The target is the ribosomal silencing factor RsfS from an unclassified Marinobacterium.

Target sequence: MTPMKGNLIYMQDDQLIALVQDALEGMKAKDINLIDVRGRSTVTDYMMVASGTSKRQVAAAAQEVIDKVKEQGLLPMGIEGQTVGDWVLVDLGSIIVHVMMPDARDFYDIERLWSVGDA

Starting nanobody, numbered sequentially along the chain: QVQLVESGGGLVQAGDSLRLSCAASGRTSGDYGIGWFRQALGKEREFVAVISWSRGSTYYTDSVKGRFTISRDNAKNTVYLQMNSLKPEDTAVYYCARIDLSGLPPVHDPEEWDYWGQGTQVTVSS

The predicted pose of the binder on its target:
Amino acid sequence: MTPMKGNLIYMQDDQLIALVQDALEGMKAKDINLIDVRGRSTVTDYMMVASGTSKRQVAAAAQEVIDKVKEQGLLPMGIEGQTVGDWVLVDLGSIIVHVMMPDARDFYDIERLWSVGDA
Amino acid sequence: QVQLVESGGGLVQAGDSLRLSCAASGRTSGDYGIGWFRQALGKEREFVAVISWSRGSTYYTDSVKGRFTISRDNAKNTVYLQMNSLKPEDTAVYYCARIDLSGLPPVHDPEEWDYWGQGTQVTVSS
């Protein structure tokens, strides 16, 4: 099945997951974790969480995700780099990507929110 | 509905310690954080620390890591900020505030915090 064509291209989830993972790995992001929230969230299908070792690396890794999806014709629905570089959020529709410093990641604990087995 | 009352500010010497208290009353359920901002004369309010009420997890701005500790006492609905190794640049009015954490808000942004205390002055002389 061919995705819809045009200026906005809708990628299949598995293709988008792979693209995002490759972008994060290429930027040396750490502890990349994919969380399947289908059936538990009405706002997205997946959350992807990764860490950077510096605020600069966090920003760079998030930007690489943005650049790579734009190369495929997907425009992010939202981009929030709204903290002092300890957290960047990229909303891709079916995936929300969080690139975070480790202490911010531990504090916000978004992985526990969506994990059934860890509560 | 939520009231926050700070106490414990004062005048201290550089190198001293001071403990601020923030007594919370009103609605205390849900996924919220209680934390501290400070505002030095002529500057913007700056995030200092936050503790998640339900999880007990903490987060600090870089300039206070290793010197300040935020903690809570569930029985008293009180949050403490233990400030050690105080420096003149820590001089500010310290505000207790509350944030709804359920939306994953950026804690550094004062506009994300929905309730504020009156502030307590901390002055650190050299």

Every structure and every effect on binding described here is predicted by computer rather than measured.

## Mutant 1

With the starting nanobody as the template, what does I51V + L101Y do?

Predicted binding is weaker. In CDR2, Val51 loses isoleucine's marginal contact with target Phe107. In CDR3, Tyr101 packs against that same ring, as leucine does. The larger, more polar tyrosine may fit less well, but either mutation could be responsible.

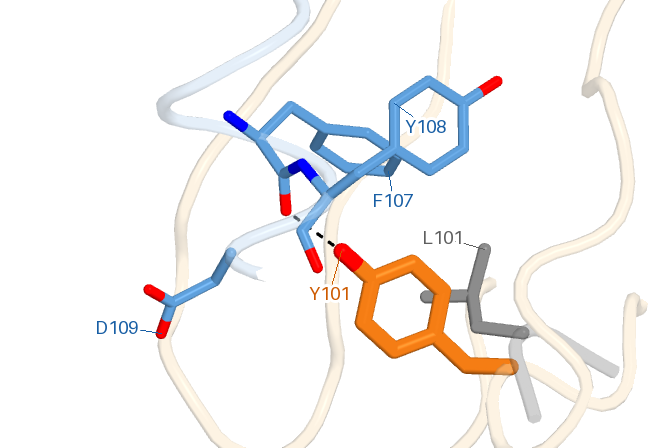
L101Y is shown with the old side chain in gray, the new one in orange, and target Phe107, Tyr108 and Asp109 in blue. The close-ups each come from a single predicted structure, whose polar contacts are dashed; the description keeps to bonds found in a majority of the models.

## Mutant 2

How does Y59H + L104V fare?

It ranks far worse, and no reliable bound structure emerges. In the template, binder Tyr59 hydrogen-bonds to target Asp86 and lies against Asp103, Ala104 and Phe107, while binder Leu104 meets target Ile110. Both replacements are shorter and may fail to reach those partners.

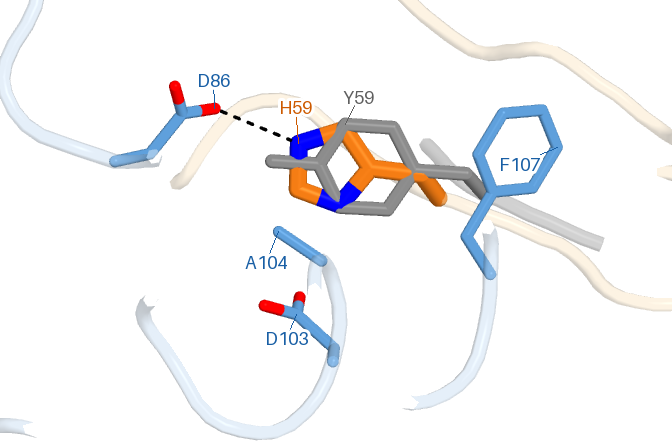
Y59H is shown with target Asp86, Asp103, Ala104 and Phe107.

## Mutant 3

What follows from L101Q + V107M?

This mutant is a poorer predicted binder. Met107 keeps valine's packing and backbone hydrogen bond with target Tyr108 and also reaches target Phe107. Gln101 still touches Phe107, but binder Ser57 no longer does. A polar amide replacing leucine beside a hydrophobic ring is one plausible cost.

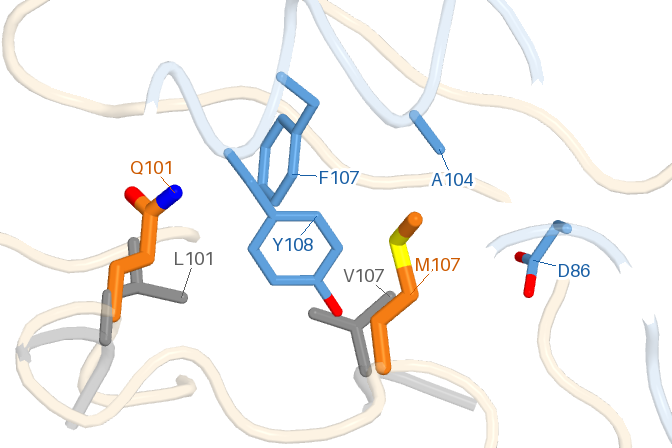
L101Q + V107M appears with target Asp86, Ala104, Phe107 and Tyr108.

## Mutant 4

Where does L104Y + P106W rank?

It is about level with the template, which stays. Tyr104 extends leucine's contact with target Ile110 to Tyr108 and Leu113. Binder Pro106 only grazes target Tyr108, whereas Trp106 rests on target Val84, and binder His108 gains a hydrogen bond to target Asp86. The extra contacts bring no evident advantage.

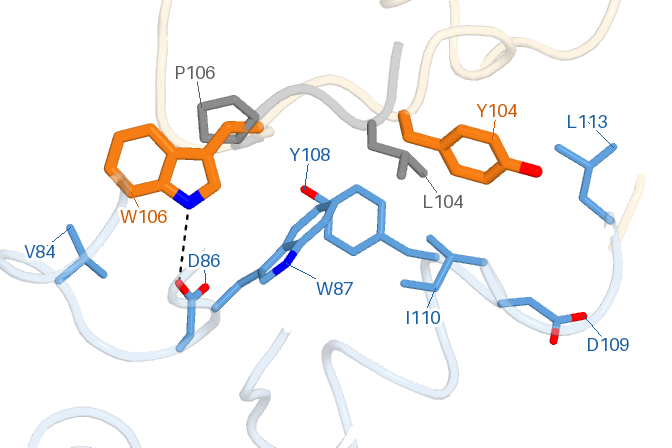
L104Y + P106W is drawn among target residues including Val84, Asp86, Tyr108, Ile110 and Leu113.

## Mutant 5

What is the effect of Y59S + L104I?

The pair is expected to reduce affinity sharply, and the binder cannot be placed with confidence. Serine keeps a hydroxyl but lacks the ring that covers target Asp103, Ala104 and Phe107. Isoleucine, like valine, branches next to the backbone and may sit awkwardly where leucine meets target Ile110.

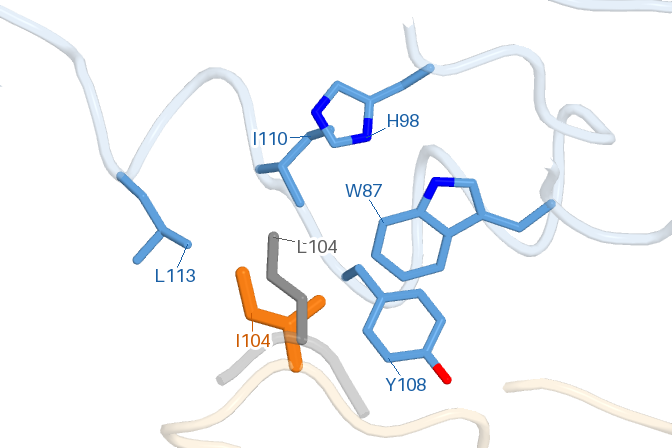
L104I is shown with target Trp87, His98, Tyr108, Ile110 and Leu113.

## Mutant 6

How does R55S + Y59L compare with the template?

Predicted binding is essentially unchanged, so the template stays. Ser55 gives up arginine's hydrogen bond to the target Phe107 backbone and its packing on target Arg112, but also ends a close approach of two positive charges. Leu59 loses target Asp86 and Ala104 while retaining Asp103 and Phe107. Hydrophobic packing may matter more than the hydroxyl at position 59, unless relieved repulsion masks a loss.

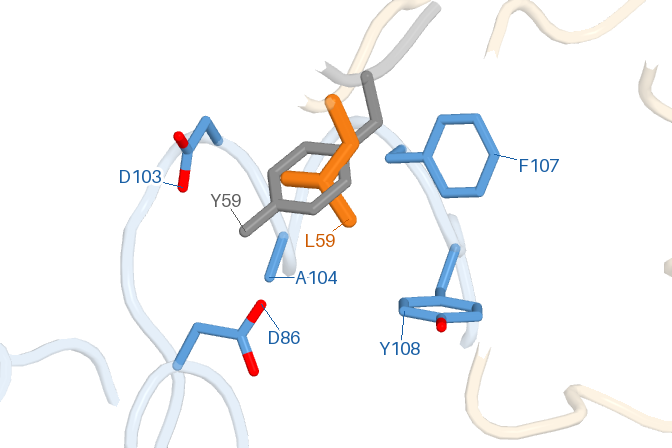
Y59L appears with target Asp86, Asp103, Ala104, Phe107 and Tyr108.

## Mutant 7

What happens with P106E + V107F?

It is predicted to diminish binding. The binder's new phenylalanine packs against target Phe107 and Tyr108 but lacks valine's backbone hydrogen bond to the latter. Glu106, like proline, hardly engages target Tyr108. The lost bond or the added negative charge could account for the decline.

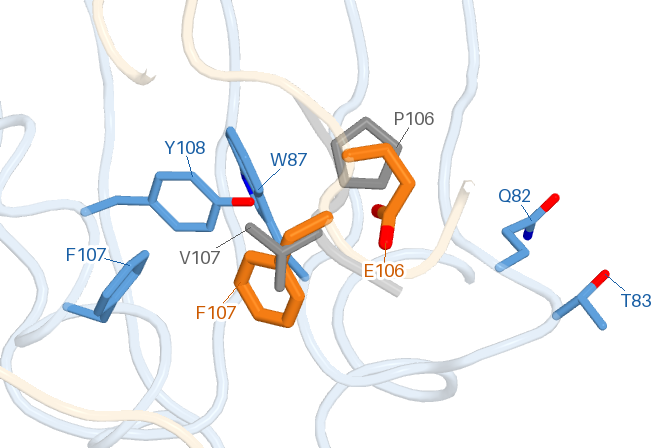
P106E + V107F is shown with target Gln82, Thr83, Trp87, Phe107 and Tyr108.

## Mutant 8

What does P106G + H108Y do?

It ranks about the same and is not adopted. Binder His108 only brushes target Val84 and Asp86, whereas tyrosine settles against Val84. Position 106 remains peripheral, and binder Ser57 gains a hydrogen bond to the target Phe107 backbone. Glycine's flexibility might offset these gains.

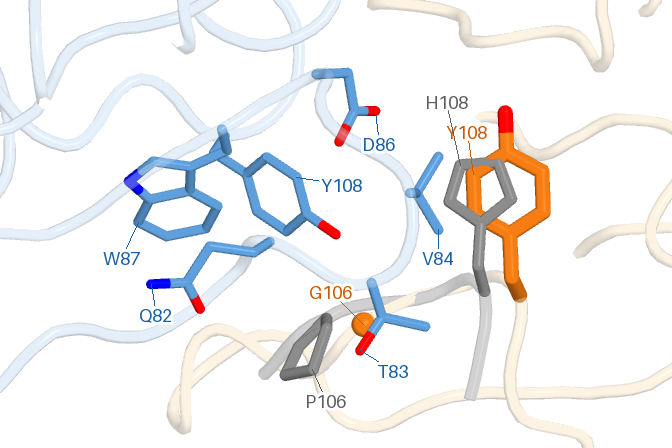
P106G + H108Y is drawn with target residues including Val84, Asp86, Trp87 and Tyr108.

## Mutant 9

How does L104P + H108Y fare?

Predicted binding is stronger, and this mutant becomes the template. The new tyrosine again rests on target Val84, while Pro104 keeps leucine's contact with target Ile110 and adds target Tyr108. Binder Val107 now reaches target Phe107, although binder Pro105 loses its backbone hydrogen bond to target Tyr108. Broader hydrophobic contact along CDR3 is a likely explanation, but neither mutation can take sole credit.

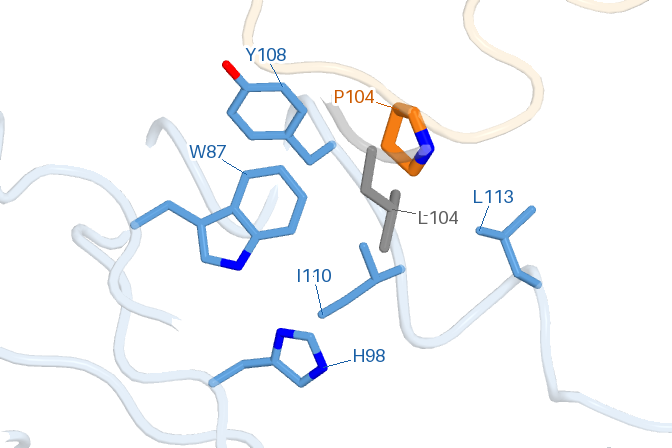
L104P appears with target Trp87, His98, Tyr108, Ile110 and Leu113.

## Mutant 10

What comes of P106E + Y108I?

The result is a much poorer predicted binder. Ile108 touches target Val84 as tyrosine does, Glu106 stays marginal, and binder Pro105 even recovers its hydrogen bond, so the contacts do not explain the drop. Both mutants carrying Glu106 lose ground, suggesting that an acid is unwelcome near target Glu80 and Asp86.

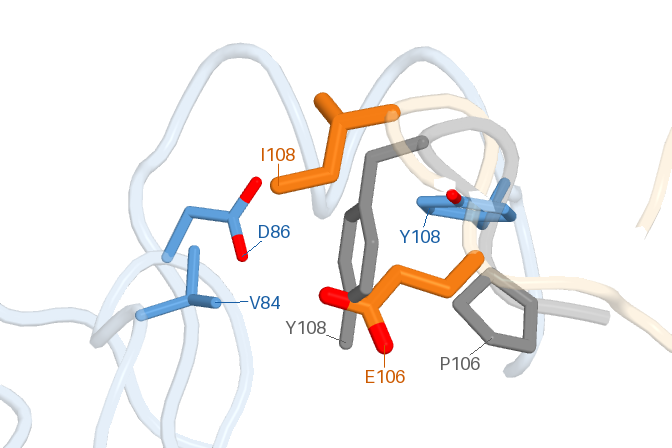
P106E + Y108I is shown with target Val84, Asp86 and Tyr108.

## Mutant 11

What is the effect of P106R + W113Y?

It is predicted to boost binding, and both mutations join the template. Where proline scarcely meets the target, Arg106 forms a salt bridge with target Glu80, hydrogen-bonds to the backbone of target Trp87, and packs against both. A long, positive side chain suits this combination of acid and aromatic ring. Binder position 113 has no stable contact before or after, so arginine is the likelier cause, though it is not tested alone.

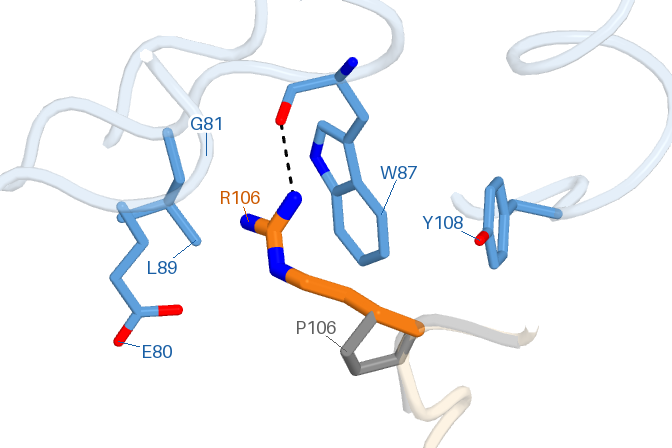
P106R is drawn with target Glu80, Gly81, Trp87, Leu89 and Tyr108.

## Mutant 12

Where does L101I + Y108S rank?

It ranks far worse than the template. Ile101 loses leucine's hold on target Phe107, and Ser108 loses tyrosine's on target Val84. Serine is probably too small. Isoleucine matches leucine in size, which suggests that shape also matters at position 101.

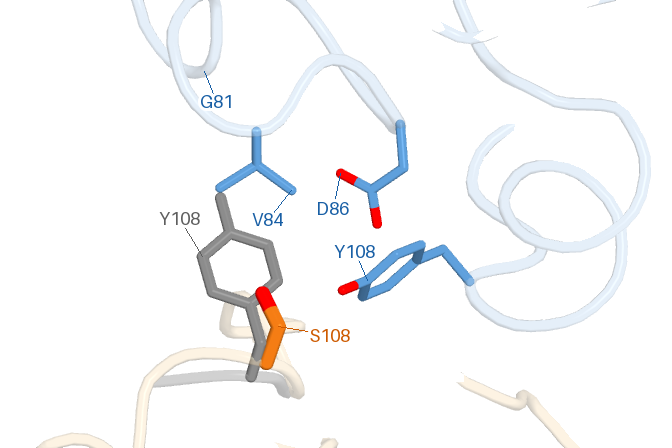
Y108S appears with target Gly81, Val84, Asp86 and Tyr108.

## Mutant 13

What happens with V50L + S52H?

Predicted binding is far weaker, and the binder's placement becomes uncertain. In the template, binder Val50 packs against target Phe107 and binder Ser52 skims it. Enlarging both may crowd the space that receives this ring.

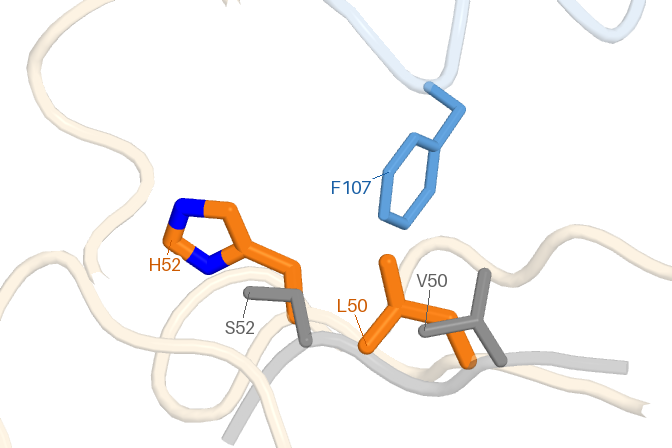
V50L + S52H is shown with target Phe107.

## Mutant 14

How does D31E + Y59W compare with the template?

It is expected to reduce affinity greatly. In CDR1, Glu31 loses aspartate's faint contact with target Arg112. Trp59 keeps tyrosine's packing partners but not its hydrogen bond to target Asp86. New contacts from binder Ser57, Pro105 and Arg106 do not compensate. Because the Leu59 mutant tolerates losing that bond, tryptophan's bulk is a more plausible problem.

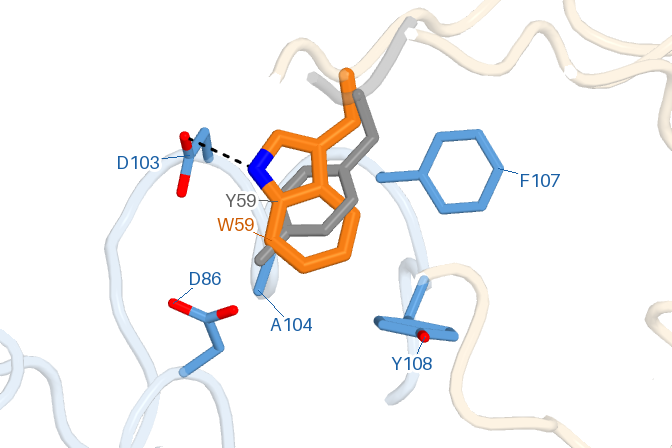
Y59W is drawn with target Asp86, Asp103, Ala104, Phe107 and Tyr108.

## Mutant 15

What does P104I + P105Y do?

It gives a poorer predicted binder. Tyr105 packs against target Tyr108, which Pro105 only grazes. However, Ile104 loses proline's contacts with target Tyr108 and Ile110, and binder Arg106 stops packing on target Glu80. Replacing adjacent prolines may reshape the loop, and branching near the backbone at position 104 again accompanies a decline.

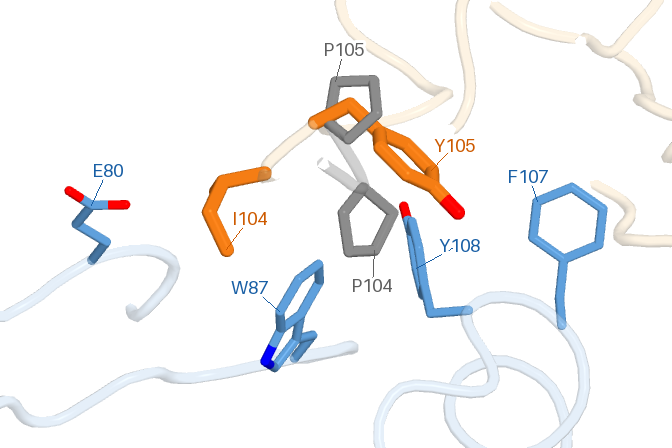
P104I + P105Y appears with target Glu80, Trp87, Phe107 and Tyr108, with the old binder laid onto the new pose.

## Mutant 16

What follows from I34M + P104L?

Expected affinity holds steady, and the template is retained. Binder position 34 makes no lasting target contact in either form. Leu104 trades proline's contacts with target Tyr108 and Ile110 for one with Leu113, so one hydrophobic contact may substitute for another here.

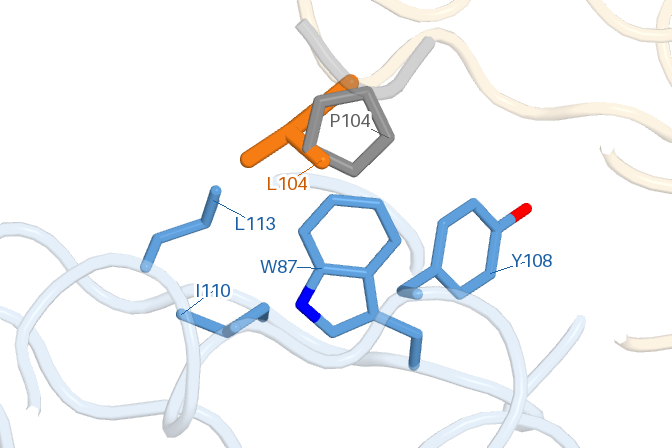
P104L is shown with target Trp87, Tyr108, Ile110 and Leu113.

## Mutant 17

How does L101W + P105A fare?

It ranks far worse and yields no dependable model of the complex. Tryptophan may be too large for leucine's place against target Phe107. Binder Pro105 has little contact with target Tyr108 to lose, but alanine could loosen the loop.

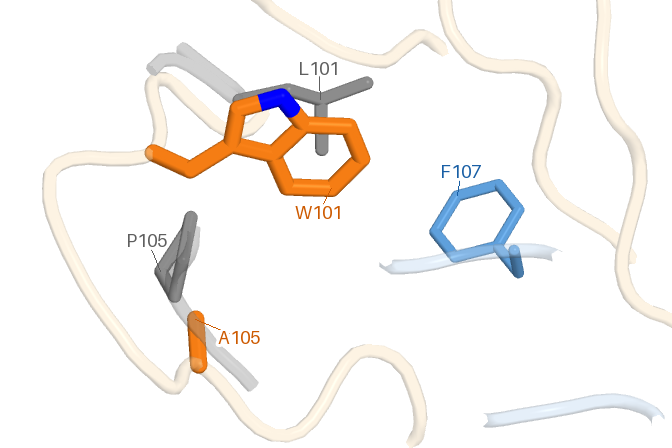
L101W + P105A is drawn with target Phe107.

## What the predictions favor

The best design is mutant 11, which carries L104P + P106R + H108Y + W113Y relative to the starting nanobody. It ranks far better than the start, and its interface is confidently modelled.

Final sequence: QVQLVESGGGLVQAGDSLRLSCAASGRTSGDYGIGWFRQALGKEREFVAVISWSRGSTYYTDSVKGRFTISRDNAKNTVYLQMNSLKPEDTAVYYCARIDLSGPPRVYDPEEYDYWGQGTQVTVSS

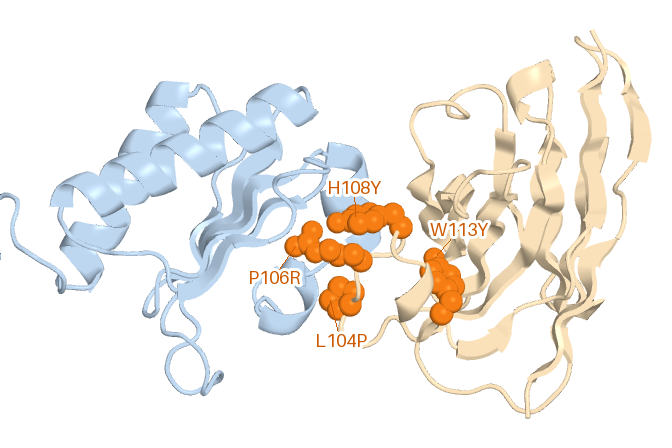
The whole final complex shows the target in pale blue, the binder in pale orange, and side chains that differ from the start as orange spheres.

The predictions favor a snug hydrophobic fit around target Phe107, supplied by binder Val50, Tyr59, Leu101 and Val107. Val107 also makes a backbone hydrogen bond to target Tyr108, and leucine appears tolerable at 59. Binder position 104 accepts proline, leucine or tyrosine on the patch formed by target Tyr108, Ile110 and Leu113, while tyrosine at binder position 108 covers target Val84.

Around this core, they favor complementary charges: binder Arg106 with target Glu80, and the unmutated binder Asp62 and Lys65 with target Lys55 and Asp103, respectively.

Because the mutations come in pairs, individual blame remains an inference. Still, the predictions argue against replacing binder Leu101, enlarging positions 50 and 52 together, and putting histidine, serine or tryptophan at 59. They likewise disfavor valine or isoleucine at 104, glutamate at 106, and serine or isoleucine at 108.